# Designing a minibinder against a chorismate mutase domain

An arginine stood out at this binding site: the starting binder met it with an aromatic ring, a salt bridge and hydrogen bonds, one of them to its backbone. It belonged to the target, a chorismate mutase domain-containing protein from Mycobacteriales, and shared the site with other basic residues and exposed methionines.

Target sequence, possibly a single domain of the protein: MRQEIDRLDAAILEAVKRRTEVSKLIGKARMASGGTRLVHSREMKVIERYSELGPEGKDLAMLLLRLGRGRLGH

Starting minibinder sequence: SEFEKKLKKYEKQYEAAVAAGLETEKQLKAALKPLWKEFDLISDEQKKILRAMDKASKKEKKELKKSFYELSQLQDDVNDEMTILEEKLAKVQQ

The predicted pose of the binder on its target:
């Protein structure tokens, strides 16, 4: 049980890192194509997906969205 | 509202920093600080909207979602400016 929790925590961290990287690349690609506006309905879909975990799941989704927008070091 | 008051404050600070110049590390950081604050302020407002949606009627939820999406758009604009300045800052730090 403890060993599986440790493996899951590592997998979660790596997935968050990759998600953050991909989100920043998407944002950069948007800027390179002239600053086209994002379709934001996807954000509510992410929040709704994570709400399966309850109210804390919405908070987690908001943190993931914030990380993906790229405010590093603060 | 308090949100709008703070947003205008940070926008004025940003504009003043831009007017001073965007060429040195110090100047770029001075322009980035109010943008970082706008970014966080918008995220905090969106969290309040999500909490309000938990208690809202179907009609109220529709209006709250609209506000949420508008804030996402505003935050994209702030993030675009941050990205430009952060890339300039990285070059200056080389």
């Amino acid at each position: 049980m403890r060993q599986e929790i440790d493996r899951l925590d590592a997998a979660i961290l790596e997935a968050v890192k990759r998600r953050t990287e991909v989100s920043k690349l998407i944002g950069k690609a948007r800027m390179a194509s002239g600053g086209t506006r994002l379709v934001h309905s996807r954000e509510m879909k992410v929040i709704e997906r994570y709400s399966e975990l309850g109210p804390e799941g919405k908070d987690l989704a908001m943190l993931l969205l914030r990380l993906g927008r790229g405010r590093l070091g603060h | 509202s308090e949100f709008e008051k703070k947003l205008k404050k940070y926008e004025k600070q940003y504009e003043a920093a831009v007017a001073a110049g965007l060429e040195t590390e110090k100047q770029l950081k001075a322009a980035l600080k109010p943008l970082w604050k706008e970014f966080d302020l918008i995220s905090d407002e969106q969290k309040k909207i999500l909490r309000a949606m938990d208690k809202a009627s179907k009609k109220e939820k529709k209006e709250l979602k609209k506000s949420f999406y508008e804030l996402s758009q505003l935050q994209d604009d702030v993030n675009d400016e941050m990205t430009i300045l952060e890339e300039k800052l990285a070059k200056v730090q080389q």

That arginine was target Arg69. The binder's second and third helices formed the interface, and each variant was built on the best design so far, called the current lead, and compared with it. All structures and binding effects described here were predicted by computation rather than measured in a laboratory.

## Glutamate 87 to tyrosine

Changing glutamate 87 to tyrosine, in the binder's third helix, left predicted binding about the same. The glutamate had formed a salt bridge with target Lys28, whereas the tyrosine found no lasting partner, and binder Met82 lost contact with target Arg71. The salt bridge therefore seemed to contribute little. The starting design remained the current lead.

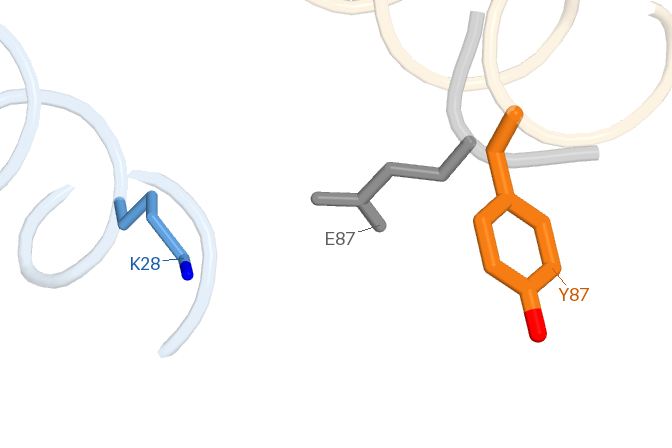
Glutamate 87 to tyrosine beside target Lys28, with the old side chain in gray, the new one in orange and the target residue in blue. Each close-up shows one of several predicted models, with close polar atoms joined by dashes; some don't hold up in repeat predictions, and the text doesn't count them.

## Tryptophan 36 to glutamate

The modelled interface improved on mutation of tryptophan 36 to glutamate, in the second helix. The tryptophan had rested against target Arg71 and His74, while the glutamate made no persistent contact. Target Arg71 instead gained hydrogen bonds with binder Asn79 and Thr83 and a salt bridge with binder Glu86, although binder Gln75 lost its hydrogen bond to target Arg69. Removing the bulky ring may have freed Arg71, a loop residue, to reach polar partners on the third helix. This variant became the current lead.

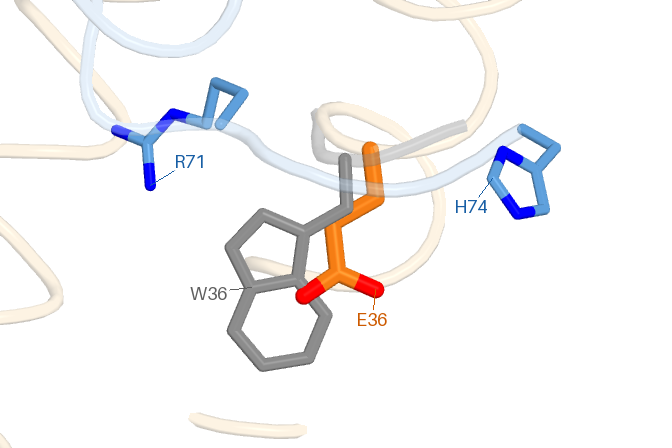
Tryptophan 36 to glutamate, with target Arg71 and His74.

## Glutamine 75 to tryptophan

The variant taking glutamine 75 to tryptophan, in the third helix, was predicted to bind far worse. The glutamine had lain against target Arg69. With tryptophan, the binder could not be placed reliably on the target, so there were no new contacts to explain the result. The variant was dropped.

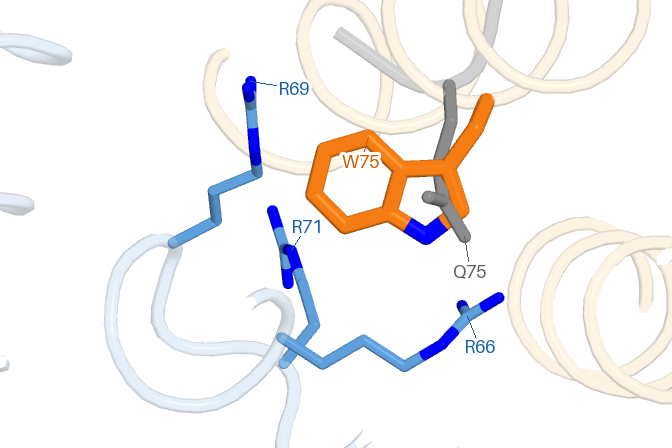
Glutamine 75 to tryptophan, with target Arg66, Arg69 and Arg71.

## Alanine 17 to valine and serine 43 to tyrosine

Mutating alanine 17 to valine in the first helix and serine 43 to tyrosine in the second greatly improved the modelled interface. Position 17 had no lasting contact with the target in either form. The serine had only grazed target Met62 and Arg66, but the tyrosine packed against both, and binder Lys47 also reached Met62.

An aromatic ring offers a broad face to methionine and to arginine's flat guanidinium group. This made the tyrosine the likelier contributor, though neither mutation was tested alone. Both were carried forward.

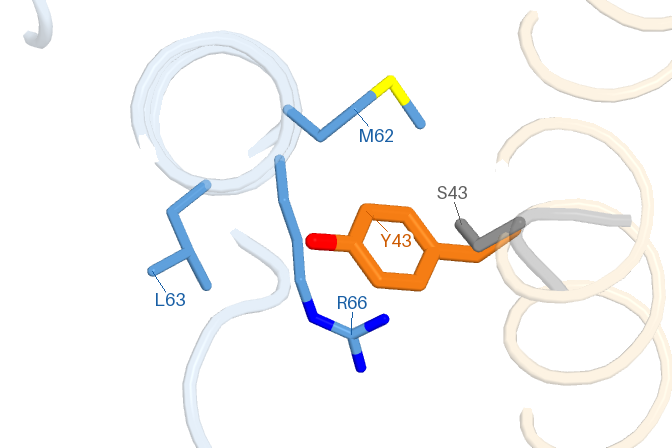
Serine 43 to tyrosine, with target Met62, Leu63 and Arg66.

## Aspartate 40 to alanine

Trimming aspartate 40 to alanine, in the second helix, made the modelled interface deteriorate sharply. The aspartate had formed a salt bridge with target Arg66, and the alanine's methyl group held no contact in its place. That arginine apparently needed a countercharge as well as aromatic neighbors. The aspartate was kept.

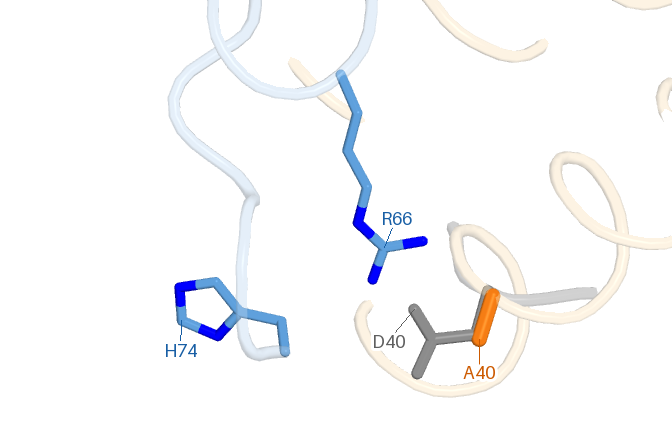
Aspartate 40 to alanine, with target Arg66 and His74.

## Asparagine 79 to aspartate

After mutation of asparagine 79 to aspartate, in the third helix, the design was predicted to bind worse. The asparagine had packed against target Arg69 and Arg71 and hydrogen-bonded to both, reaching the backbone of Arg69. The aspartate kept a backbone hydrogen bond with Arg71 and gained a salt bridge to it, but lost Arg69. An amide can donate a hydrogen bond to a backbone carbonyl and a carboxylate cannot, which probably outweighed the new charge pair. The current lead stood.

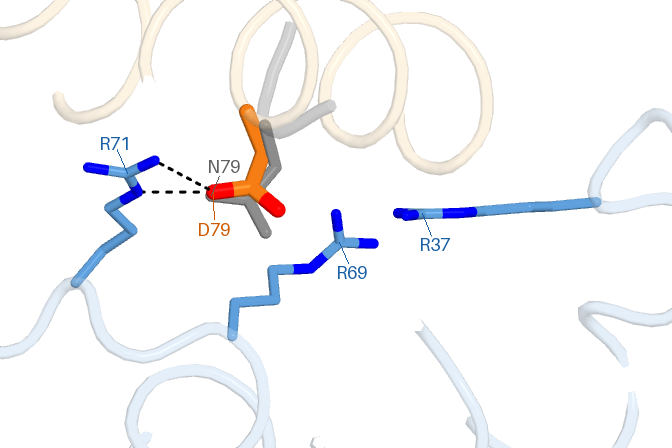
Asparagine 79 to aspartate, with target Arg37, Arg69 and Arg71.

## Phenylalanine 39 to glutamate, tyrosine 69 to isoleucine and aspartate 80 to arginine

The modelled interface deteriorated in a variant combining phenylalanine 39 to glutamate, tyrosine 69 to isoleucine and aspartate 80 to arginine. In the second helix, the phenylalanine had packed against target Arg66, Arg69 and Arg71; the glutamate paired with Arg66 and touched Arg71 but lost Arg69.

In the third helix, the tyrosine had covered target His40, Ser41 and Met44, of which the isoleucine retained only His40. Reversing the charge at position 80 removed a salt bridge with target Arg30 while preserving contact with target Met31. Other binder residues lost packing against target Met44 and Met62. Any of these losses could have mattered, and none of the mutations was kept.

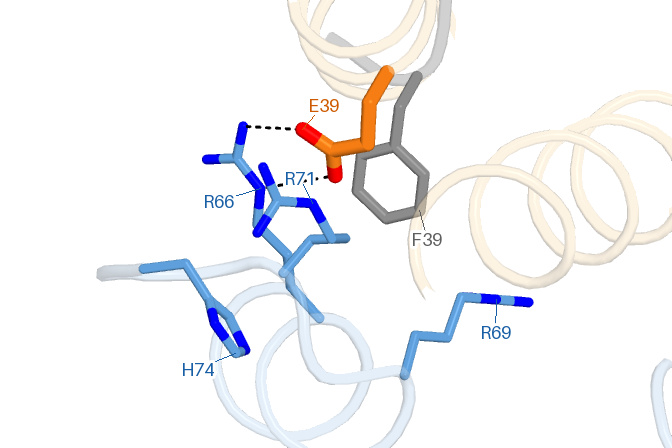
Phenylalanine 39 to glutamate, with target Arg66, Arg69, Arg71 and His74.

## Phenylalanine 39 to tyrosine

Changing phenylalanine 39 to tyrosine gave a design predicted to bind far worse. The ring still met target Arg66, Arg69 and Arg71. However, binder Gln75 no longer touched target Arg69, binder Asn79 lost its hydrogen bond to that residue's backbone, and binder Asp76 stopped packing against target Arg30. The added hydroxyl may have crowded a close fit and shifted the third helix. Phenylalanine was retained.

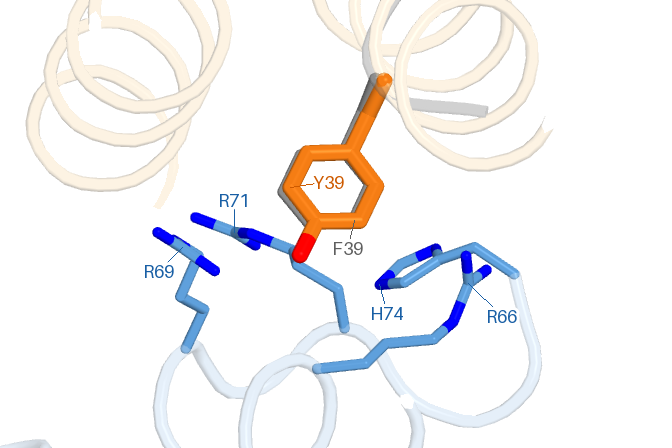
Phenylalanine 39 to tyrosine, with target Arg66, Arg69, Arg71 and His74.

## Phenylalanine 39 to aspartate and serine 72 to glutamine

Together, phenylalanine 39 to aspartate and serine 72 to glutamine made the modelled interface deteriorate. Like the earlier glutamate, the aspartate formed a salt bridge with target Arg66 and touched Arg71 but missed Arg69. The glutamine, in the third helix, preserved the serine's contacts with target His40 and Glu43. Binder Asn79 also lost target Arg69, and binder Lys47 lost target Met62. Charge seemed a poor substitute for the ring, although the mutations were not separated. The variant was set aside.

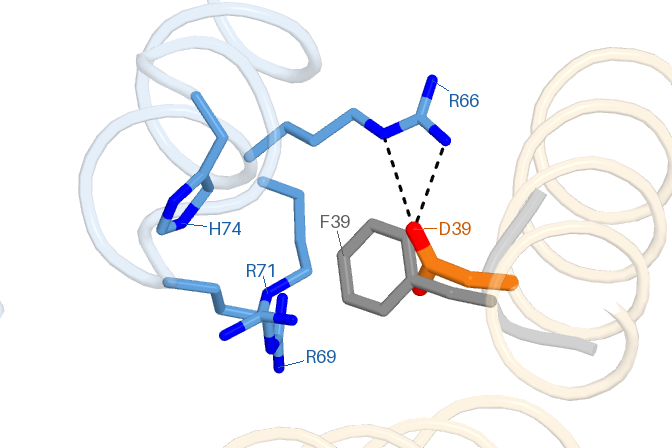
Phenylalanine 39 to aspartate, with target Arg66, Arg69, Arg71 and His74.

## Tyrosine 69 to methionine, serine 72 to leucine and glutamine 75 to tryptophan

A variant taking tyrosine 69 to methionine, serine 72 to leucine and glutamine 75 to tryptophan, all in the third helix, was predicted to bind better. Where the glutamine had touched only target Arg69, the tryptophan spread across target Met62, Leu65, Arg66 and Arg69. The methionine and leucine stayed against target His40, but the old contacts with target Ser41, Glu43 and Met44 disappeared. Among other shifts, binder Gln46 reached target Met62, binder Asp76 gained a salt bridge with target Arg30, and binder Asn79 lost packing while keeping its hydrogen bonds.

The same tryptophan had fared badly alone, so its effect appeared to depend on context. Its new neighbors, or the since-acquired binder Tyr43, may have helped seat the ring. All three mutations entered the current lead.

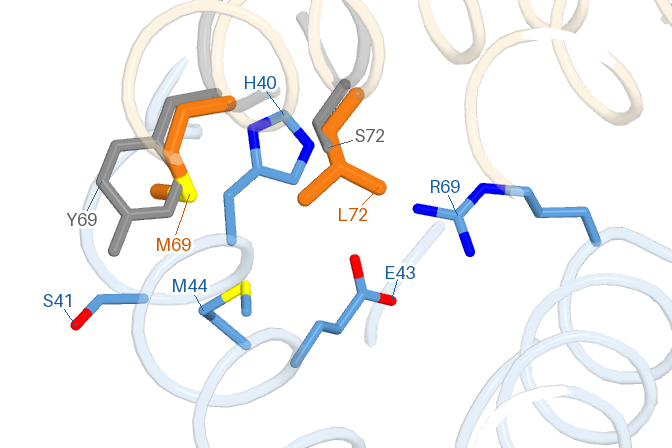
Tyrosine 69 to methionine and serine 72 to leucine, with target His40, Ser41, Glu43, Met44 and Arg69.

## Leucine 28 to isoleucine

The modelled interface was essentially unchanged by leucine 28 to isoleucine, in the second helix. Neither side chain held a contact with the target, and the two are alike in size and hydrophobicity. Leucine stayed.

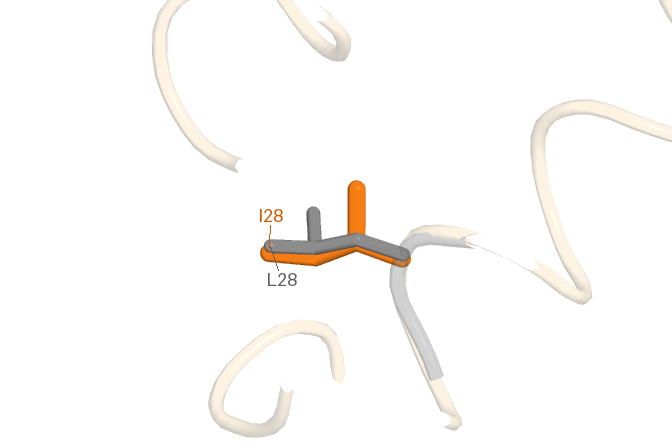
Leucine 28 to isoleucine, with no target residue near enough to be drawn.

## Alanine 52 to valine, lysine 59 to glutamate and methionine 82 to isoleucine

Predicted binding held level with alanine 52 to valine in the second helix, plus lysine 59 to glutamate and methionine 82 to isoleucine in the third. Binder positions 52 and 59 had no persistent target partners before or after. The isoleucine lay against target Arg71 as the methionine had, and binder Asn79 regained packing there without evident benefit. The mutations were not adopted.

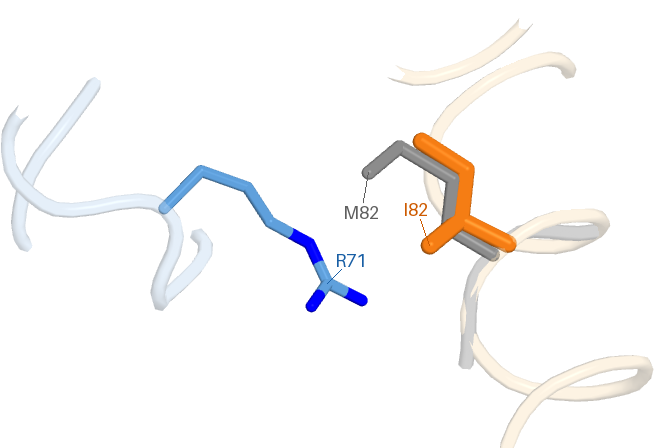
Methionine 82 to isoleucine, with target Arg71.

## Methionine 82 to phenylalanine

Mutating methionine 82 to phenylalanine caused a large deterioration in the modelled interface. Both side chains touched target Arg71, but binder Phe39 now lost target Arg66 and Arg69. Binder Gln46 moved from target Met62 to a hydrogen bond with target Arg69, and the third helix gained contacts with target Ser41 and Glu43. The rigid ring may have dislodged Phe39, at a cost these gains could not repay. Methionine was kept.

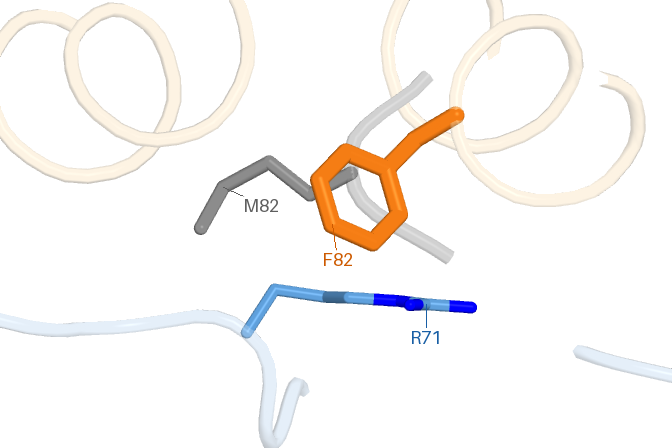
Methionine 82 to phenylalanine, with target Arg71.

## Phenylalanine 39 to valine, arginine 51 to histidine and tryptophan 75 to lysine

With phenylalanine 39 to valine, arginine 51 to histidine and tryptophan 75 to lysine, the design was predicted to bind far worse. In place of the rings' broad packing, the valine only brushed target Arg66 and Arg71, and the lysine scarcely reached target Met62. At position 51, in the second helix, a salt bridge with target Asp59 became a hydrogen bond. Binder Asn79 also lost hydrogen bonds to target Arg69 and Arg71. Lost aromatic packing was a plausible cause, though not an isolated one, and the variant was discarded.

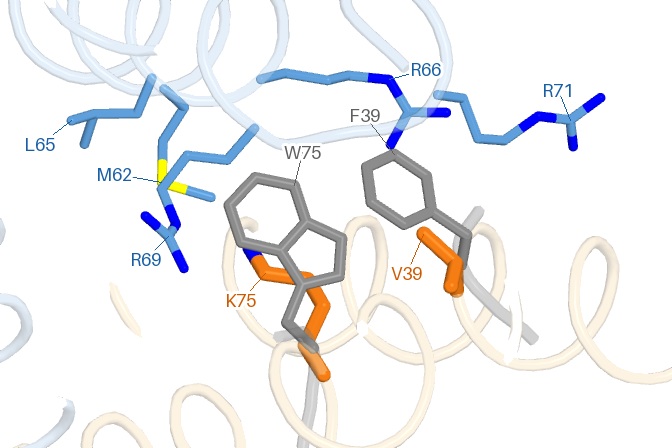
Tryptophan 75 to lysine and phenylalanine 39 to valine, with target Met62, Leu65, Arg66, Arg69 and Arg71.

## Tyrosine 43 to isoleucine

The modelled interface deteriorated severely on changing tyrosine 43 to isoleucine. The tyrosine had covered target Met62 and Arg66, while the isoleucine variant gave no dependable arrangement of the complex. Taken with the earlier serine, this suggested that the position needed a ring's reach and flat face, beyond simple hydrophobicity. The current lead kept its tyrosine.

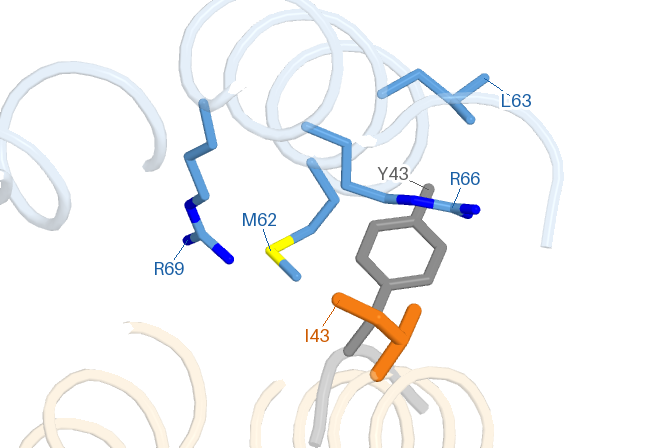
Tyrosine 43 to isoleucine, with target Met62, Leu63, Arg66 and Arg69.

## Leucine 64 to tyrosine and methionine 82 to isoleucine

Pairing leucine 64 to tyrosine with methionine 82 to isoleucine, both in the third helix, made no appreciable difference to predicted binding. Position 64 had no lasting target contact in either form, and isoleucine again preserved the packing against target Arg71. Neither mutation was carried forward.

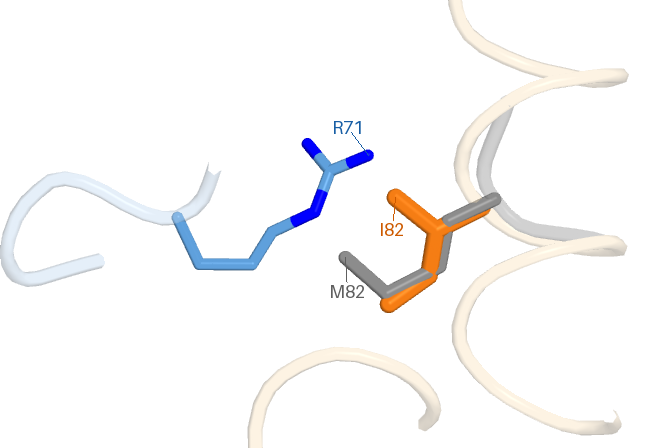
Methionine 82 to isoleucine, beside target Arg71.

## The resulting design

The best design combined alanine 17 to valine, tryptophan 36 to glutamate, serine 43 to tyrosine, tyrosine 69 to methionine, serine 72 to leucine and glutamine 75 to tryptophan. It was predicted to bind far better than the start, with a confidently modelled interface.

Final sequence: SEFEKKLKKYEKQYEAVVAAGLETEKQLKAALKPLEKEFDLIYDEQKKILRAMDKASKKEKKELKKSFMELLQLWDDVNDEMTILEEKLAKVQQ

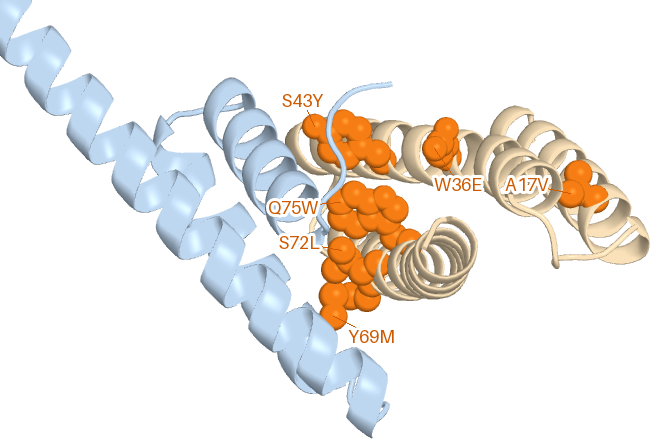
The whole final complex, with the target in pale blue, the binder in pale orange and the side chains that differ from the start as orange spheres.

## What this target wanted from a binder

The predictions favored aromatic packing over the target stretch from Met62 to Arg71: phenylalanine at binder position 39, tyrosine at 43 and, alongside methionine at 69 and leucine at 72, tryptophan at 75. They also favored well-placed polar partners, with aspartate at 40 for target Arg66 and asparagine at 79 for the backbone of target Arg69. Near target Arg71, glutamate did better than tryptophan at binder position 36, and either methionine or isoleucine served at 82.

Around this core, binder Leu50 and Phe68 covered target Ile47 and Met62, and binder Asp76 and Asp80 paired with target Arg30, though none was tested alone.

The predictions disfavored phenylalanine at binder position 82, isoleucine at 43, loss of the acid at 40 and even an added hydroxyl at 39. Although the site was rich in arginine, variants with acids at binder positions 39 or 79 were predicted to bind worse, suggesting that a new salt bridge was not worth the loss of close packing or a backbone hydrogen bond.